The target was dynein light chain Tctex-type 1 from Colpodellida, a sequence that may be one domain of the full protein.

Target sequence: MTASFSSLKEPTNRIVKQTLDSVLGNVSYSPKEVQNWVDTVSQAILDKMQDLSDGFKYVVTATILQRSNAGFHLSTTCYWDYNHDGSVTFRWENKSMHAIVTVLGIAI

Starting binder, a 69-residue minibinder: QRRARVTTTENAGDEPSVTIVVELDGRRMSQTLSIPFAADDEDPAAAEAERREAFANFGRSVRIYDPER

Folding the sequences together gives this model.
Amino acid sequence: MTASFSSLKEPTNRIVKQTLDSVLGNVSYSPKEVQNWVDTVSQAILDKMQDLSDGFKYVVTATILQRSNAGFHLSTTCYWDYNHDGSVTFRWENKSMHAIVTVLGIAI
Amino acid sequence: QRRARVTTTENAGDEPSVTIVVELDGRRMSQTLSIPFAADDEDPAAAEAERREAFANFGRSVRIYDPER
Repeated sequence: MTASFSSLKEPTNRIVKQTLDSVLGNVSYSPKEVQNWVDTVSQAILDKMQDLSDGFKYVVTATILQRSNAGFHLSTTCYWDYNHDGSVTFRWENKSMHAIVTVLGIAI
Repeated sequence: QRRARVTTTENAGDEPSVTIVVELDGRRMSQTLSIPFAADDEDPAAAEAERREAFANFGRSVRIYDPER
């Protein structure tokens, strides 16, 4: 009952990176594909988190943005169980786009 | 048993943004994605459409796993 998400952070980062590399690593930004990529990435990560540990509820969010000079900002605030809950945010990019994924783990 | 609540709010203004709030098991996460207006954009209408699509895709990305049985 006292598992902490902190022990999952390293494997969670690996899952997110590997998923993003697999889905986006060999493609260039395409407006018509972005929704499909977001859906694929977010669901695949959720599925892999369930395999990693069933001691948490998970929330996954994702965004995929075309690279531009304008930039972007993502901010996150949480009210949670400080000792057991946690999150990972991973920033990924290639030549044409950025991807940002957050996985929140909420201890059961 | 409570289900997760997910709320998405778009904010107009000088720095357009979307905020997602997820409430689950008494916890709350708020994420705000901001994409500044690019005043020098050659096609401002297309840039606005892309930003709105990015906000929508971010809001629709939310996935929640609750191992409740």

Nothing here was measured in a binding experiment: the structures and the effects of every substitution alike are computed predictions.

The first variant carried Ser30 to Asn and Val62 to Arg. Binder Ser30, on strand 3, shared a backbone-to-backbone hydrogen bond with target Thr77, while Val62, in a loop, made only slight contact with target Val59, Val60 and Thr61. Computed binding went down, and the starting design remained the running best. Asn30 kept the backbone bond, and Arg62 still made only glancing contact. A long, charged side chain may suit this spot poorly, but the two substitutions were not separated.

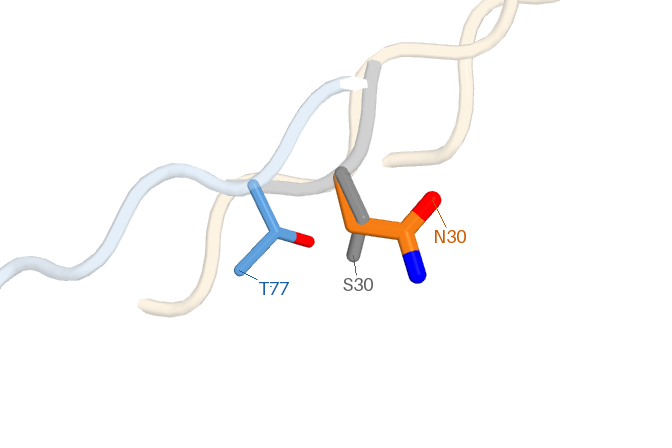
Close-up of Ser30 to Asn, with the old side chain in gray, the new one in orange and target Thr77 in blue. Dashes in these pictures mark polar contacts in a single prediction; the text goes by what most predictions agree on, which may be fewer bonds.

Next came Arg63 to Met with Tyr65 to Ser, both on strand 4. Binder Arg63 formed a salt bridge with target Asp39, hydrogen-bonded to Gln43 and packed on Ser42, Gln43 and Leu46; Tyr65 packed on target Leu46, Gln50 and Tyr58. The calculation strongly disfavored the pair, which was dropped. Met63 still lay against Asp39, Ser42 and Gln43 but could form no salt bridge. Ser65 stayed in touch with the same three residues and gained a hydrogen bond to the Tyr58 backbone. The lost charge and the lost aromatic ring are both plausible causes, and this variant cannot apportion them.

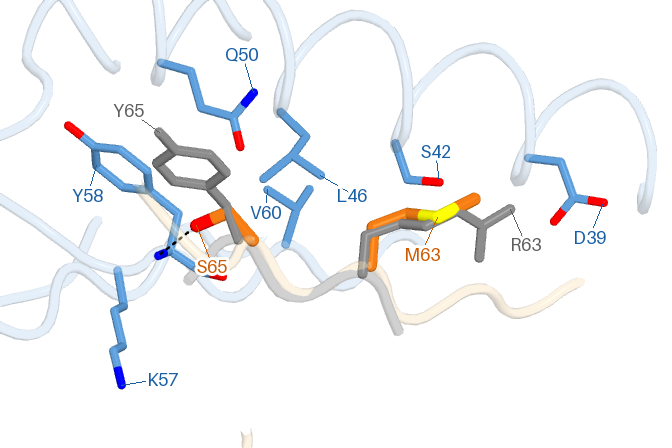
Close-up of Arg63 to Met and Tyr65 to Ser, with target residues including Asp39, Ser42, Leu46, Gln50 and Tyr58.

The third variant combined Ser34 to Thr and Ile64 to Ala. Binder Ser34, on strand 3, paired backbone to backbone with target His73; Ile64, on strand 4, packed on target Val59. Computed binding fell, leaving the running best as it was. Thr34 preserved its backbone bond, whereas Ala64 only grazed Leu46, Tyr58 and Val59. The contacts point to the smaller hydrophobic side chain at 64, though the pair alone does not prove it.

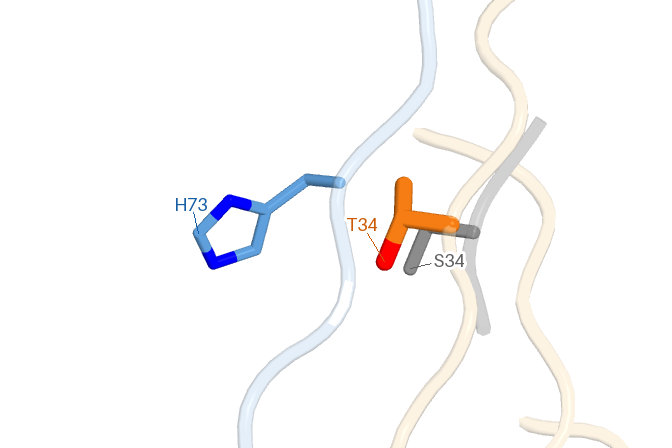
Close-up of Ser34 to Thr, with target His73 drawn.

Gln31 to Gly and Pro67 to Glu were then tried together. On strand 3, binder Gln31 hydrogen-bonded to target Thr61, Thr76 and Thr102 and packed on Leu74, Thr76 and Thr102. Pro67, in a loop, packed on target Lys57 and Ile108. This variant was disfavored by the calculation and not kept. Gly31 had no side chain with which to replace those hydrogen bonds, and Glu67 held no steady target contact. Either loss could have contributed.

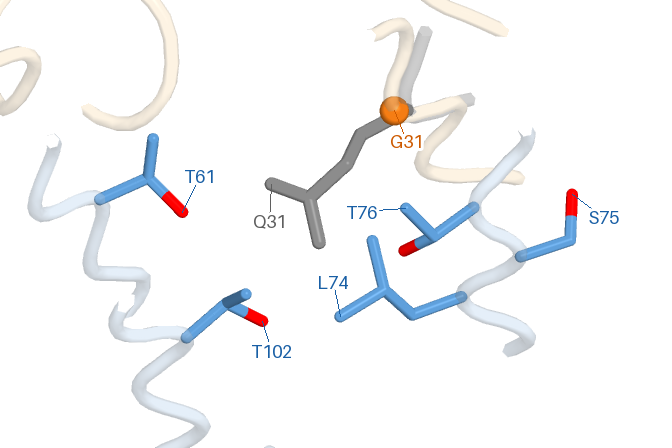
Close-up of Gln31 to Gly, with target Thr61, Leu74, Ser75, Thr76 and Thr102.

A single substitution followed, Leu33 to Met, on strand 3, where the binder's leucine packed on target Phe72. Computed binding was essentially unchanged, so the running best stood. Met33 packed on target Thr63 instead. Both side chains are hydrophobic and of similar size, which probably explains why the exchange made so little difference.

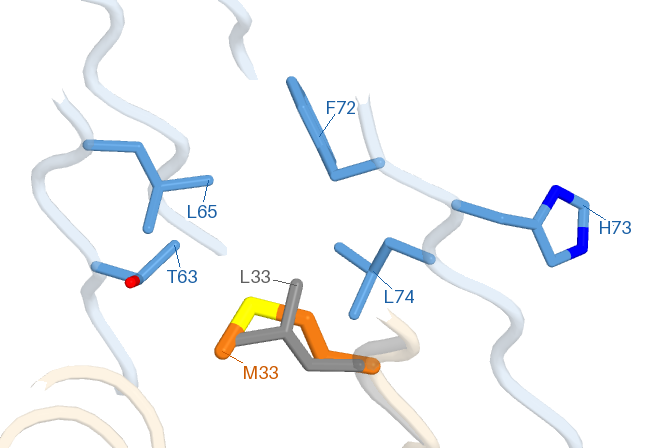
Close-up of Leu33 to Met, with target Thr63, Leu65, Phe72, His73 and Leu74.

Phe58 to Trp tested helix 1 of the binder, where the phenylalanine packed on target Ala62, Thr63 and Leu74. The calculation put this variant level with the running best, which was retained. Trp58 rested on the same three residues, and nearby binder residues picked up some packing on Leu74, Leu65 and Ala70. One large aromatic ring seems to have stood in for another.

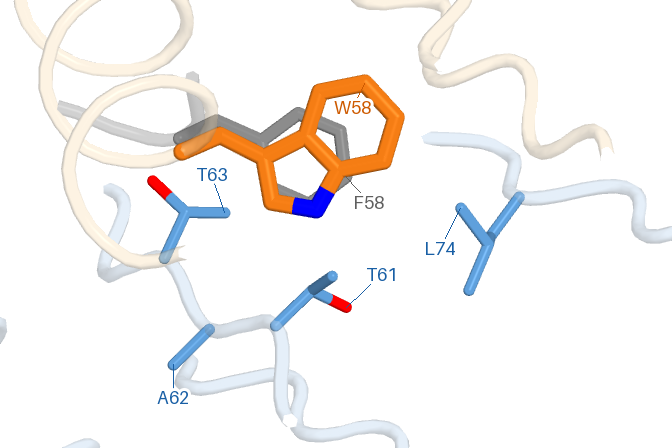
Close-up of Phe58 to Trp, with target Thr61, Ala62, Thr63 and Leu74.

Asp25 to Phe was paired with Glu53 to Ala. Binder Asp25, in a loop, packed on target Lys57 and formed a salt bridge with it; Glu53, on helix 1, made only light contact with target Pro31. Computed binding went far down, and neither substitution was carried forward. Phe25 still packed on Lys57 but, being uncharged, lost the salt bridge, while Ala53 made no steady contact. The broken charge pair is a likely contributor, although the variant does not isolate it.

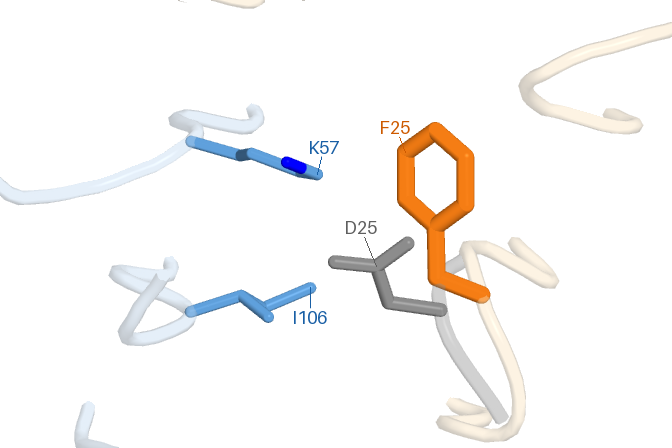
Close-up of Asp25 to Phe, with target Lys57 and Ile106.

Binder position 31 was revisited with Gln31 to Glu alone, replacing the side chain that hydrogen-bonded to target Thr61, Thr76 and Thr102. This variant was strongly disfavored by the calculation, so glutamine stayed. Glu31 kept hydrogen bonds to Thr61 and Thr102 but lost the one to Thr76, along with packing on Thr76 and Thr102. Glutamine and glutamate are close in size, so the cost probably came from placing a negative charge among neutral threonines.

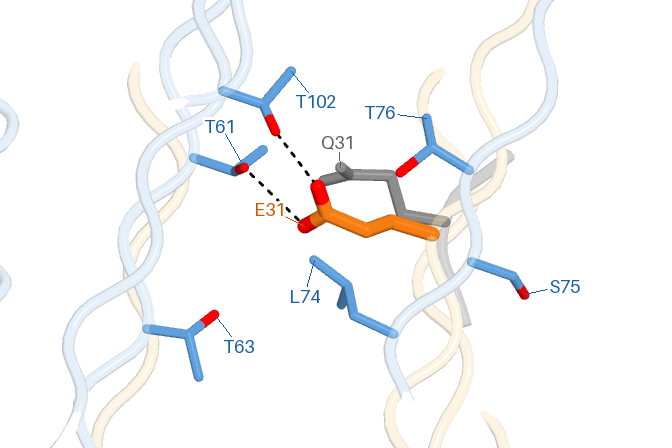
Close-up of Gln31 to Glu, with target Thr61, Thr63, Leu74, Ser75, Thr76 and Thr102.

Arg60 to Thr altered another helix 1 residue, one that packed on target Gln35. Computed binding went down, and the arginine was retained. Thr60 gained hydrogen bonds to Gln35, Thr63 and the backbone of Ala62, while binder Asn57 and Phe58 lost some of their packing. That the variant did worse despite three new hydrogen bonds is not explained by its own contacts; the neighbors' losses may have played a part.

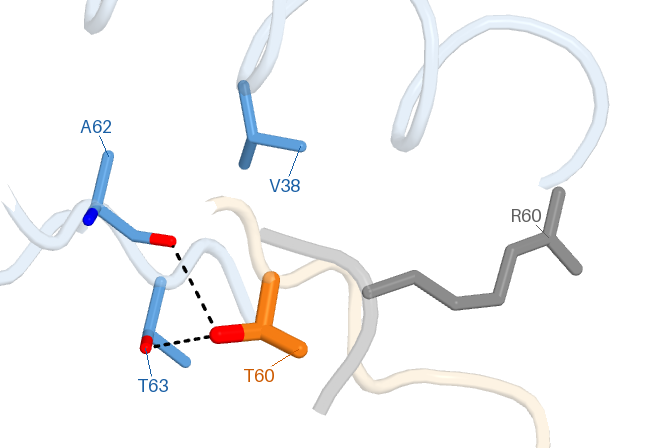
Close-up of Arg60 to Thr, the old binder laid onto the new pose, with target Val38, Ala62 and Thr63.

Phe58 to Trp returned, now alongside Ile64 to Ala. In the running best, binder Phe58 packed on target Ala62, Thr63 and Leu74, and Ile64 on target Val59. The calculation disfavored the combination, and both original residues stayed. Trp58 again covered its three target residues, but Ala64 only skimmed Leu46, Tyr58 and Val59. Because Phe58 to Trp alone had made no real difference to the same design, the decline points to Ile64 to Ala, probably through lost hydrophobic bulk.

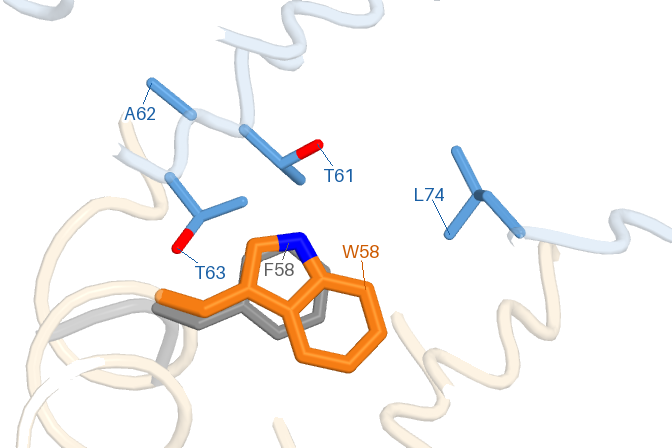
Close-up of Phe58 to Trp, with target Thr61, Ala62, Thr63 and Leu74.

Arg63 to Trp then probed strand 4 by itself, at the binder arginine that bridged to target Asp39, hydrogen-bonded to Gln43 and packed on Ser42, Gln43 and Leu46. Computed binding dropped sharply, and the running best did not change. Trp63 packed broadly on Asp39, Ser42, Gln43 and Leu46 and even hydrogen-bonded to Asp39. It could not supply a positive charge, however, and that is the likeliest reason its larger surface did not compensate.

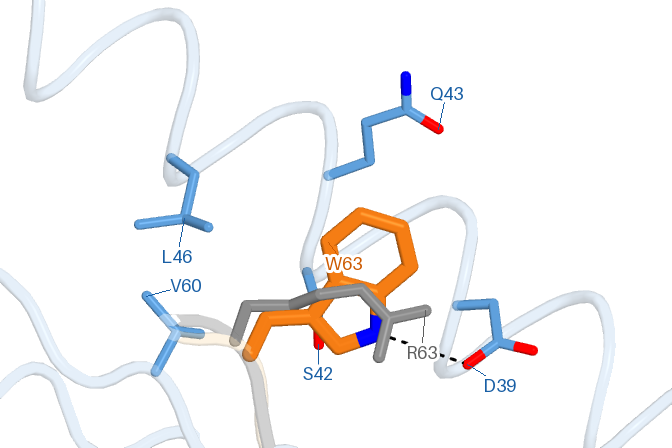
Close-up of Arg63 to Trp, with target Asp39, Ser42, Gln43, Leu46 and Val60.

In the next variant, Glu53 to Arg was the only substitution. The binder's Glu53, on helix 1, touched target Pro31 only lightly. Computed binding went up, and Arg53 was carried forward in a new running best. The arginine packed on both Pro31 and Val34, and nearby Glu50 and Ala54 gained packing on target Tyr29 and Leu65. Its longer side chain probably helped by reaching more of the target.

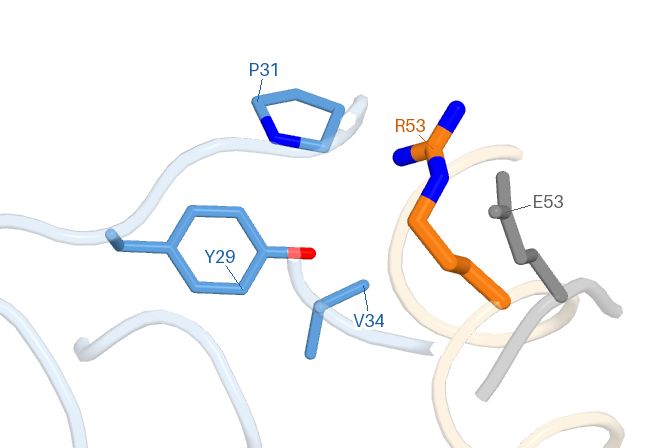
Close-up of Glu53 to Arg, with target Tyr29, Pro31 and Val34.

With Arg53 in place, Arg28 to Ile was tried on strand 3. Binder Arg28 met target Tyr79 through a backbone-to-backbone hydrogen bond. The calculation registered no meaningful change, and arginine was kept. Ile28 made the same backbone bond. Since neither side chain had a listed contact of its own, it is reasonable that their very different chemistry mattered little.

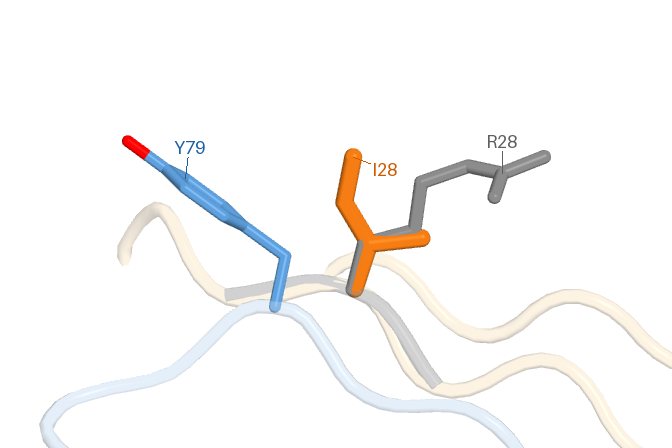
Close-up of Arg28 to Ile, with target Tyr79 drawn.

Ala38 to Val and Ala54 to Pro came as a pair. Binder Ala38, in a loop, packed on target Ala70; Ala54, on helix 1, made a hydrogen bond to target Thr63 through its backbone and packed on Leu65. This variant was heavily disfavored by the calculation and set aside. Val38 still packed on Ala70, but Pro54 had no steady target contact. Proline generally fits poorly within a helix, which makes it the likelier culprit, though the two were never tested apart.

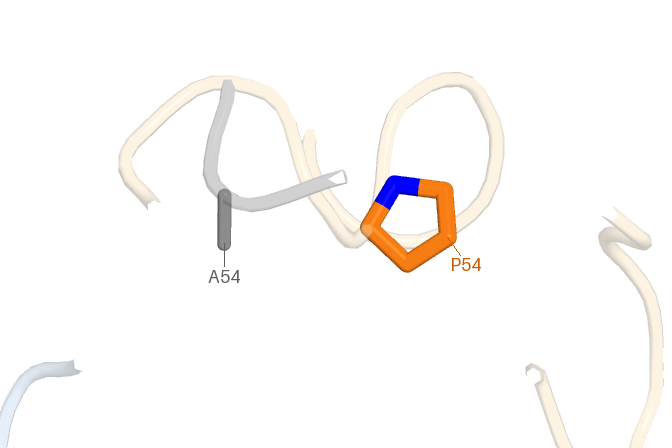
Close-up of Ala54 to Pro, the old binder laid onto the new pose, with no target residue close enough to be drawn.

Asn57 to Lys changed helix 1 again. In the running best, binder Asn57 packed on target Val38 and hydrogen-bonded to Thr63 and to the backbone of Ile64. Computed binding went down, so asparagine remained. Lys57 packed on target Val34 and Gln35 instead, and both hydrogen bonds disappeared. Losing them probably outweighed the longer side chain's new packing.

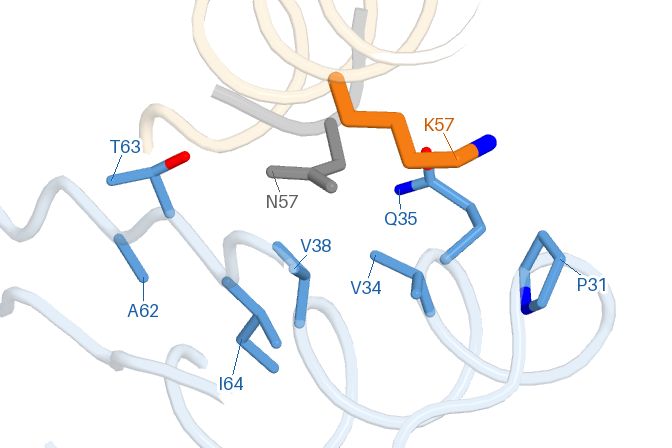
Close-up of Asn57 to Lys, with target residues including Val34, Gln35, Val38, Thr63 and Ile64.

Ala4 to Pro and Ser30 to Arg followed. Binder Ala4, in a loop, had no steady target contact, and Ser30 held its backbone-to-backbone bond with target Thr77. The pair was favored by the calculation, and both substitutions joined Arg53 in the running best. Pro4 still touched nothing steadily, and Arg30 showed only the same backbone bond. The contacts do not explain the gain, nor can it be assigned to either substitution.

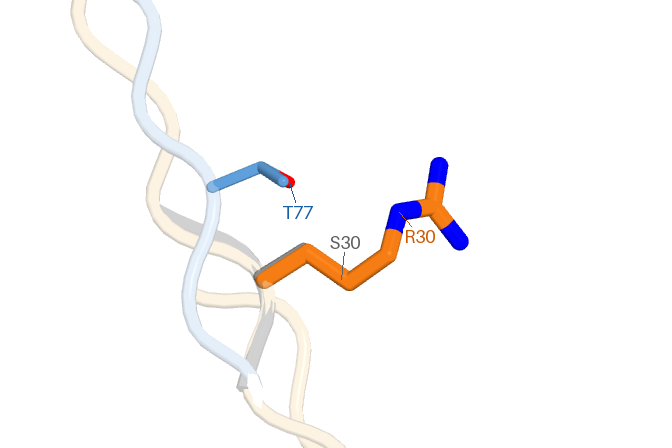
Close-up of Ser30 to Arg, with target Thr77 drawn.

Arg28 to Ile was repeated in this updated design, where binder Arg28 still paired with target Tyr79 through the backbone. Once more, computed binding held about level, and Arg28 stayed. Ile28 kept the bond, and binder Gln31 regained packing on target Leu74. The repeat supports the view that this side chain has little influence here.

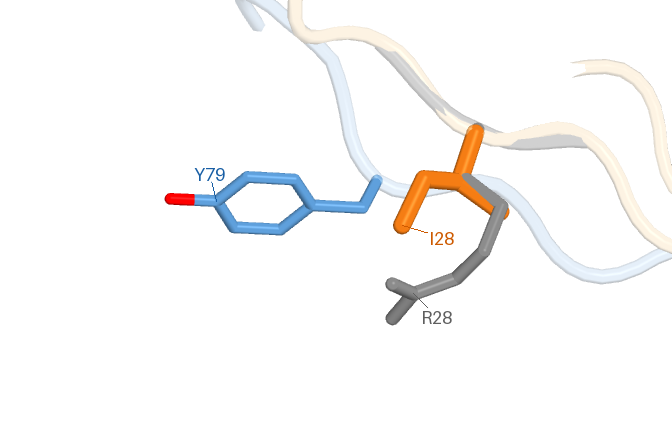
Close-up of Arg28 to Ile in the updated design, with target Tyr79 drawn.

Leu24 to Ile was combined with Phe58 to Trp. Binder Leu24, on strand 2, packed on target Lys57 and Ile106, and Phe58 packed on Thr63 and Leu74. Computed binding went far down, and the running best was left unchanged. Ile24 kept Lys57 but lost Ile106; Trp58 moved from Leu74 to Leu65, and binder Gln31 lost packing on Thr76 and Thr102. A change of hydrophobic shape at 24 may have mattered, but the pair leaves that open.

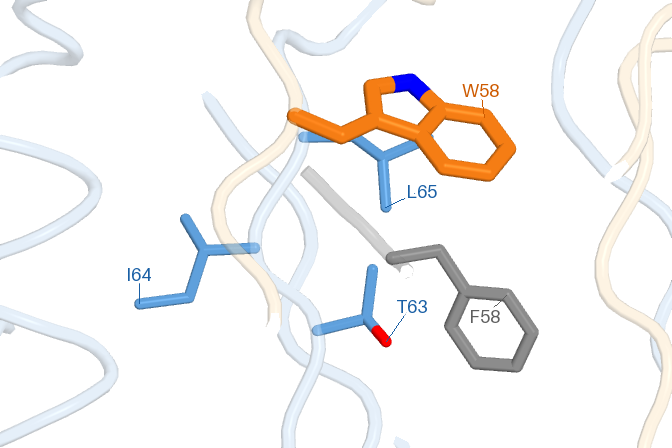
Close-up of Phe58 to Trp, the old binder laid onto the new pose, with target Thr63, Ile64 and Leu65.

The best design overall therefore carried three substitutions relative to the start: Ala4 to Pro, Ser30 to Arg and Glu53 to Arg. Its computed binding was far above that of the starting design, and its interface was predicted with confidence.

Best design: QRRPRVTTTENAGDEPSVTIVVELDGRRMRQTLSIPFAADDEDPAAAEAERRRAFANFGRSVRIYDPER

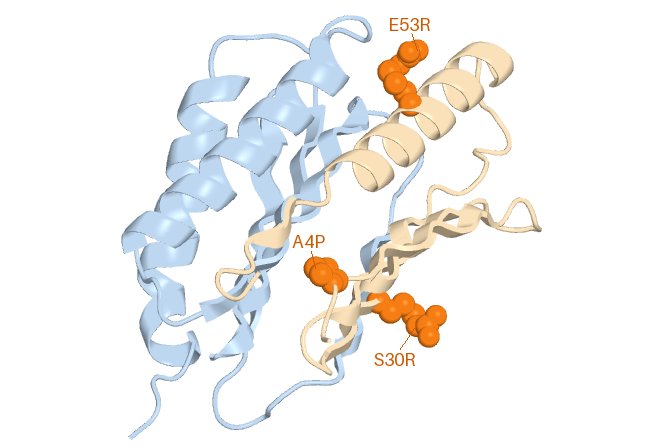
The whole final complex, with the target in pale blue, the binder in pale orange and the side chains that differ from the start as orange spheres.

For this target, the predictions favor a binder whose strand 3 pairs with the target's backbone from His73 to Tyr79 and whose strand 4 pairs with Tyr58 and Val60. Along strand 3, position 31 needs a neutral, polar side chain that can hydrogen-bond to the target's threonines; glutamate was costly there, and glycine did poorly alongside another substitution. Position 33 accepts leucine or methionine, and position 28 tolerates arginine or isoleucine. Arginine at 30 appeared in a favored pair, but its own value is unproven.

On strand 4, position 63 calls for a positive charge facing target Asp39, and position 64 for a hydrophobic side chain larger than alanine. Tyrosine at 65 and leucine at 24 are prudent to keep, although both were changed only in pairs. Aspartate at 25 suits target Lys57 on charge grounds, with the same caution.

On helix 1, arginine at 53 is favored for its reach to Pro31 and Val34, asparagine is preferred to lysine at 57, and arginine to threonine at 60. Position 58 wants a large aromatic; tryptophan matched phenylalanine in the starting design, but a later pairing with isoleucine at 24 fared badly. What the predictions advise against is removing the charge at 63, adding a negative one at 31, trimming the side chain at 64 and, more tentatively, putting proline at 54. More contacts or hydrogen bonds alone did not guarantee better computed binding, as tryptophan at 63 and threonine at 60 showed.